Mutational analysis of a minibinder against a Marinimicrobium nucleotidyltransferase-like protein

Target, the nucleotidyltransferase-like protein: MTNNDLDRLSAHLANRFPELEICALIGSRARGDAHPDSDWDFAIQWVKAPNDTWSTLTQTETLRLDLANWLSVPAEAIDLVELPTAGLAMRAAVAEEGLPLITRLPWFHFLSRTWRDLEEHYWNDVYAA

Starting minibinder, 63 residues: MRRGELYRDPRMVVREMEDAYVVYYRLPGEKRVDEEFFPKVGENGSDSRDAAVRAAKEFVASQ

The two are predicted to dock like this:
Amino acid sequence: MTNNDLDRLSAHLANRFPELEICALIGSRARGDAHPDSDWDFAIQWVKAPNDTWSTLTQTETLRLDLANWLSVPAEAIDLVELPTAGLAMRAAVAEEGLPLITRLPWFHFLSRTWRDLEEHYWNDVYAA
Amino acid sequence: MRRGELYRDPRMVVREMEDAYVVYYRLPGEKRVDEEFFPKVGENGSDSRDAAVRAAKEFVASQ
């Protein structure tokens, strides 16, 4: 995927999914070592609506189908990671290698919190012993 | 060195973010890592990075 393609996808997502506050391309496609048959991995975060888990599931499935259509791939080739439930290892991969398609304030807060948590893990692992 | 990392020693790490520089540091005896933000100033990115690292070092030394 070229930088021009990423810009077009970013504009599409911003128009189509105004409640999507984080979306970053991750995995082999972001690293540049993907096969033609590799999955398309994205890290996402929705604007939190009070007490509506069902709406979140619907939003995520709608996004997956929309991305599949935009990329002209089967829906099962799209893999979405929801950042609020991701572990530190996944958050670290997103922070290190992710290509953001949405670059608003929530993305920068995610990066800052993830880097802080990584340093905390490192220092507790190295110096707490 | 990781992407965006400007400086590291046993007491701190300084990173460049989109709109600010951030220092991550741990005070002696504490398990959590704290952060302090330094806004980007001026139009010269090279001077701003060096200034941020110096400010971070002074900040941590004062803690």

The site was a helical target surface combining hydrophobic Leu111, Trp115 and Trp123 with polar Glu96, Ser112, Arg116, Glu119 and Glu120. The binder met it with four strands and nearby loops. All structures and outcomes were model predictions, and experiments might show otherwise. Each design was made from and compared with the template, the best design up to that point.

The first design combined R32H and E35Y. Binder Arg32 had grazed target Glu120, and binder Glu35 had hydrogen-bonded to target Ser112. The ranking was essentially unchanged, and the template stayed. His32 kept the marginal contact, Tyr35 lay against target Arg116, and the backbone hydrogen bond from binder Val33 to target Glu120 disappeared. New packing may have offset the lost bonds.

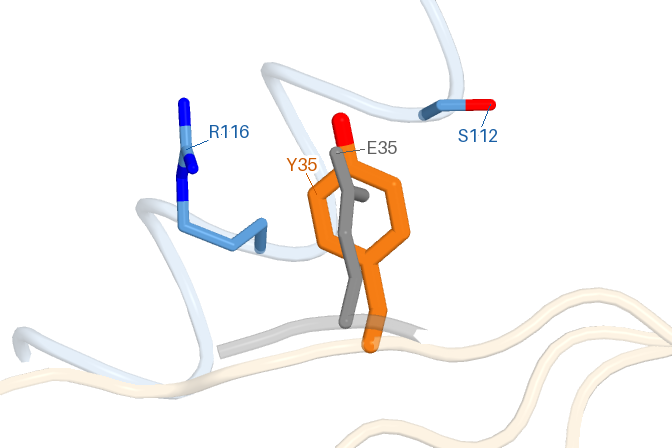
E35Y with target Ser112 and Arg116, showing the old side chain in gray, the new in orange and target residues in blue. These views use one predicted model apiece and draw its polar contacts as dashes; a bond that most other predictions lack is treated as absent in the text.

V33W enlarged a fourth-strand valine that had contacted target Arg116, Glu119, Glu120 and Trp123. Predicted affinity was lower, and the binder could not be placed reliably. The indole may have been difficult to accommodate among the existing side chains.

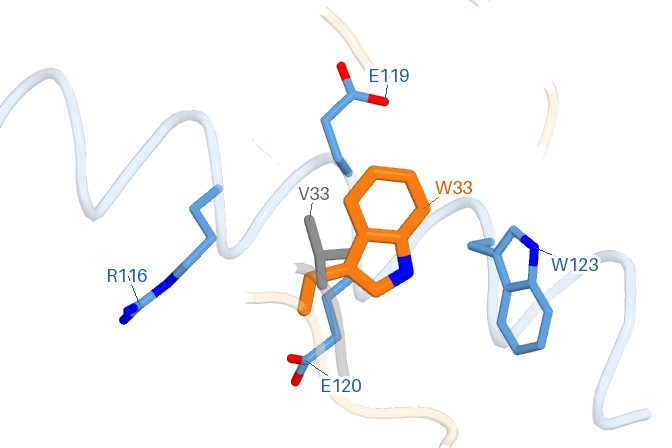
V33W with target Arg116, Glu119, Glu120 and Trp123.

E18S and Y25S replaced a loop glutamate with no persistent target contact and a third-strand tyrosine that had brushed target Trp123. The design ranked worse, and its placement was uncertain. Such sparse contacts did not explain the loss.

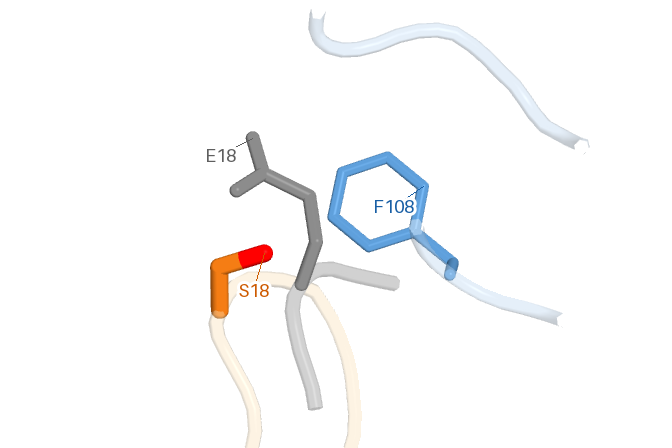
E18S with target Phe108.

P10I and R11W altered a binder loop where both residues had lightly touched target Trp123, the proline also reaching Tyr127. This pair came out far behind in the prediction, with no dependable pose. Losing proline's rigidity or adding hydrophobic bulk may have disturbed the loop.

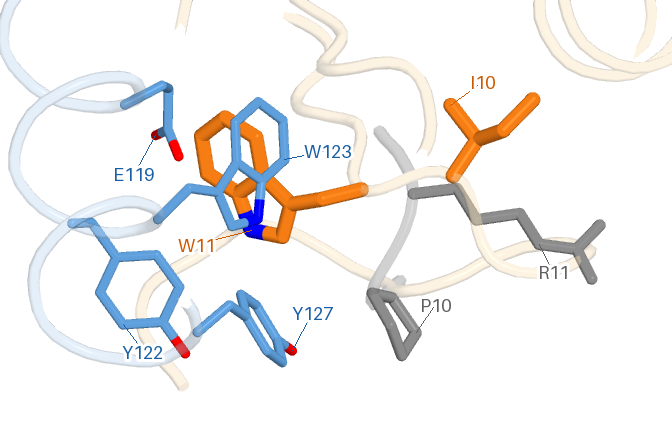
P10I and R11W laid onto the template's pose, with target Glu119, Tyr122, Trp123 and Tyr127.

R2Y was paired with E18M. Binder Arg2 had formed a salt bridge with target Glu96 and rested on Trp115, whereas binder Glu18 had no regular partner. By the model, the design was less likely to bind. Its contacts were unresolved, but losing the charge pair could have contributed.

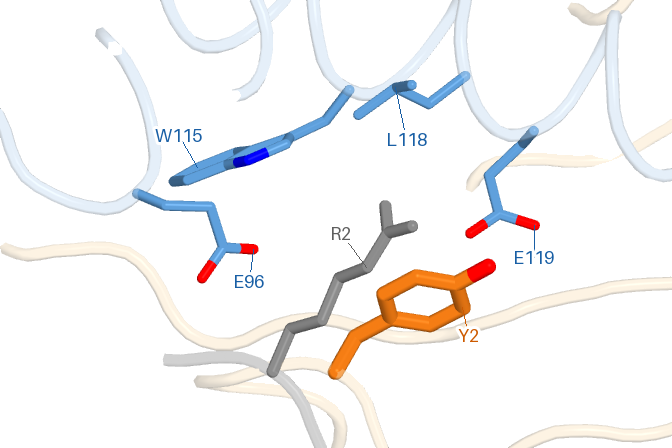
R2Y with target Glu96, Trp115, Leu118 and Glu119.

M17L changed a loop methionine that had packed against target Leu111 and Ser112. The design ranked about level with the template and was not retained. Leu17 only skimmed target Trp115, suggesting that this position tolerated another hydrophobic residue even with less packing.

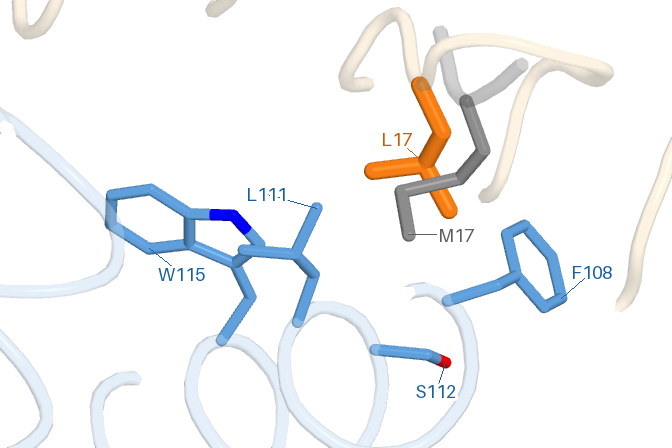
M17L with target Phe108, Leu111, Ser112 and Trp115.

R3Y replaced a loop arginine in marginal contact with target Glu96. The mutation was predicted to destabilize the complex, and no clear binding mode emerged. The positive charge may have helped near that glutamate, although the contact was weak evidence.

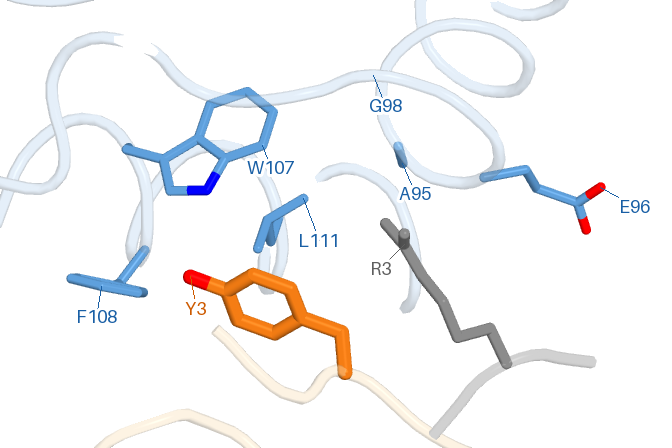
R3Y laid onto the template's pose, with target residues including Glu96, Phe108 and Leu111.

R8K and M17D changed the first-strand arginine that had formed a salt bridge with target Glu119 and the methionine beside target Leu111 and Ser112. Predicted affinity was much lower, with no trustworthy pose. Aspartate probably suited the hydrophobic surroundings poorly, though the shorter reach of lysine may also have mattered.

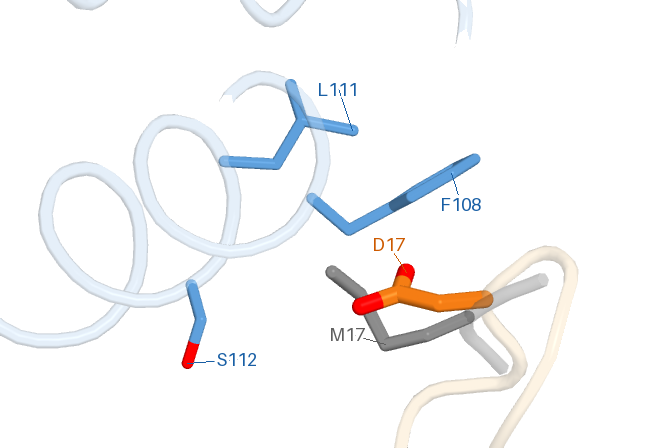
M17D with target Phe108, Leu111 and Ser112.

R8H altered the same salt-bridging arginine, alongside Y24Q in the third strand. Binder Tyr24 had hydrogen-bonded to the side chain and backbone of target Ser112 and packed against Trp115 and Arg116. The design ranked worse and lacked a well-defined interface. Mostly neutral histidine would pair less well with glutamate, and glutamine offers less nonpolar surface, so either could have been responsible.

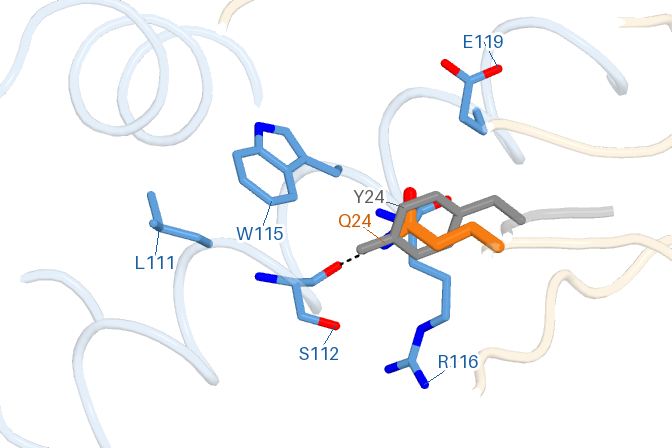
Y24Q with target residues including Ser112, Trp115 and Arg116.

R11W was next combined with V13L. Binder Arg11 had grazed target Trp123, while the second-strand valine had sat against target Glu119 and Trp123. The pair came out behind in the prediction. The pose was uncertain, but added bulk at either position may have fitted poorly.

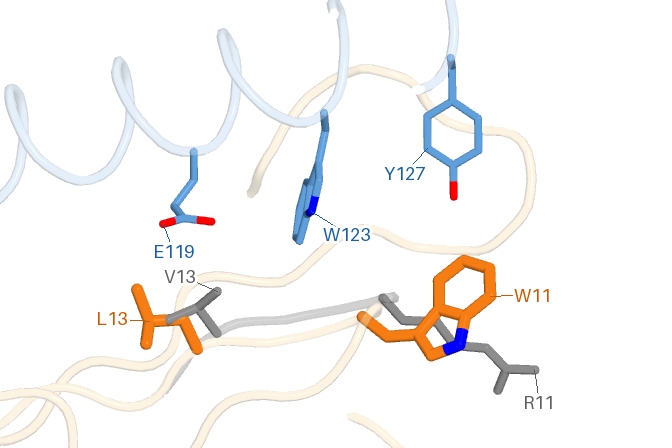
V13L and R11W with target Glu119, Trp123 and Tyr127.

Y24L and V33W together replaced the tyrosine bonded to target Ser112 and the valine lying against target Arg116, Glu119, Glu120 and Trp123. Predicted affinity was higher, and this design became the template. Leu24 gave up the hydrogen bonds but still packed against target Trp115 and Arg116. Trp33 covered target Glu119, Glu120 and Trp123, keeping the backbone bond to Glu120. Binder Lys31 gained contact with target Trp123, binder Glu35 packed against target Ser112 and bonded to the Arg113 backbone, and binder Arg2 left target Trp115. Since V33W alone had ranked worse, the smaller leucine may have made room for the indole on the neighboring strand.

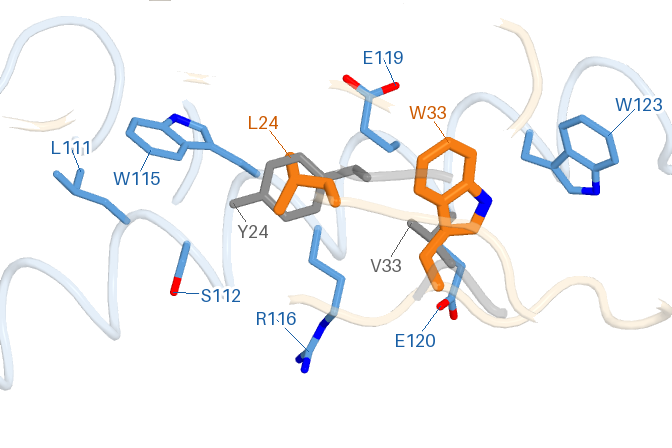
Y24L and V33W with target residues including Ser112, Trp115, Arg116, Glu120 and Trp123.

R3I and M17N were made on this template, in which binder Arg3 had no lasting contact and Met17 lay against target Phe108, Leu111 and Trp115. The design ranked far worse and could not be positioned with confidence. As with aspartate, a polar residue at this hydrophobic patch was a plausible cause, but its effect was not isolated.

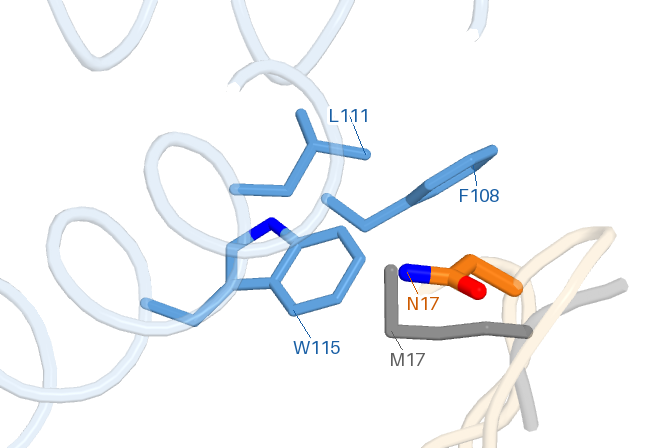
M17N with target Phe108, Leu111 and Trp115.

P10D and G42S changed two loop residues, a proline that had brushed target Trp123 and a glycine without steady target contact. The design came out ahead in the prediction, and both mutations were carried forward. Asp10 and Ser42 added no contacts that explained the gain. An effect on loop shape or charge was possible.

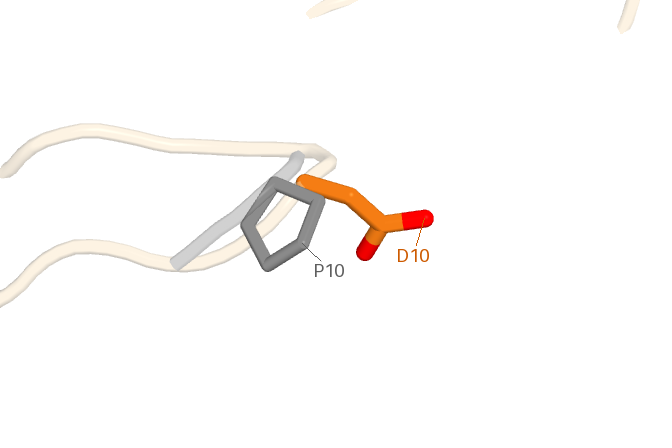
P10D, with no target residue close enough to be drawn.

E35L replaced the fourth-strand glutamate that had both packed against and hydrogen-bonded to target Ser112. It was predicted to stabilize the complex and entered the template. Leu35 contacted target Ser112, Arg113 and Arg116. Arginine has a nonpolar stem below its charged tip, and packing along these stems probably outweighed the lost hydrogen bond.

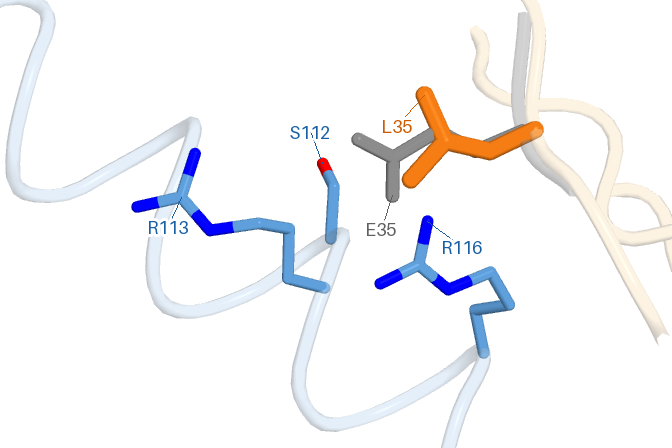
E35L with target Ser112, Arg113 and Arg116.

V13A and R15L shortened second-strand residues that had rested on target Glu119 and Trp115, respectively. The model rated this design much less likely to bind and gave no reliable pose. Alanine may have left a gap, and leucine could not offer the cation–π attraction that arginine can have for tryptophan.

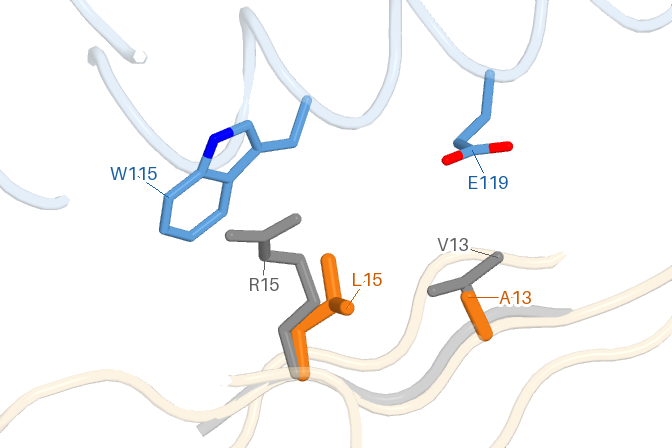
V13A and R15L laid onto the template's pose, with target Trp115 and Glu119.

R26W and F37T changed a third-strand arginine lying on target Trp123 and a fourth-strand phenylalanine lying on target Ser112. Predicted affinity was far lower, and the new contacts could not be established. Packing may have suffered at both ends of this helical stretch.

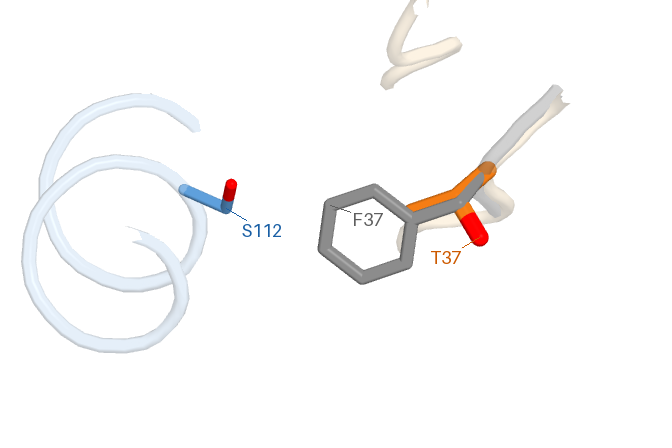
F37T laid onto the template's pose, with target Ser112.

D10Y replaced the loop aspartate at the fringe of target Trp123. The design came out far behind in the prediction, with uncertain placement. That slight contact did not account for the loss, though the result agreed with the P10I and P10D designs in suggesting that the loop disfavored hydrophobic bulk.

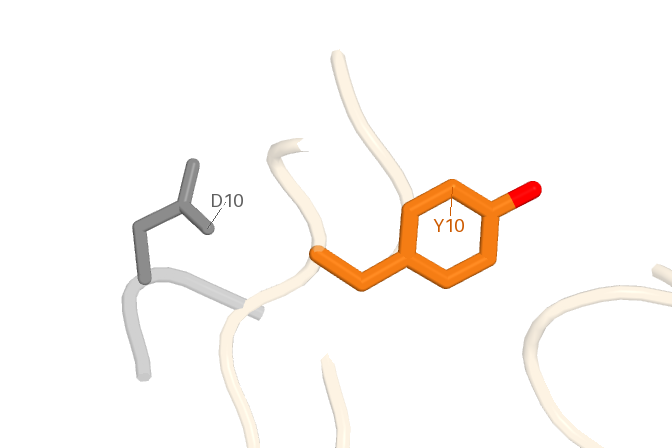
D10Y laid onto the template's pose, with no target residue near enough to be drawn.

The best design carried P10D, Y24L, V33W, E35L and G42S. It ranked far better than the start, and its interface was predicted with confidence.

Final sequence: MRRGELYRDDRMVVREMEDAYVVLYRLPGEKRWDLEFFPKVSENGSDSRDAAVRAAKEFVASQ

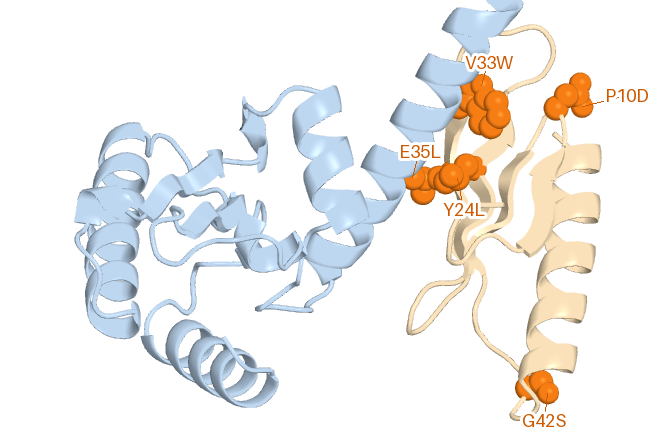
The final complex, with the target in pale blue, the binder in pale orange and side chains differing from the start as orange spheres.

Overall, the predictions favored a sheet that laid hydrophobic side chains along the target's helical surface. Binder Leu24 covered target Trp115 and Arg116, binder Trp33 covered target Glu119, Glu120 and Trp123, and binder Leu35 lay against target Ser112, Arg113 and Arg116. Tryptophan at binder position 33 was favored only alongside leucine at 24. Binder Met17 met the target's Phe108, Leu111 and Trp115 patch, while binder Val13, Val22 and Phe37 added packing against target Glu119, Trp115 and Ser112, respectively.

Charged residues completed the modelled interface. Binder Arg8 and Asp34 formed salt bridges with target Glu119 and Arg116, binder Arg15 and Arg26 rested on target Trp115 and Trp123, and the backbones of binder Lys31 and Trp33 hydrogen-bonded to target Asn124 and Glu120. The predictions favored preserving these contacts and avoiding a short polar residue at binder position 17 or hydrophobic bulk at 10 and 11, although most of that evidence came from paired mutations.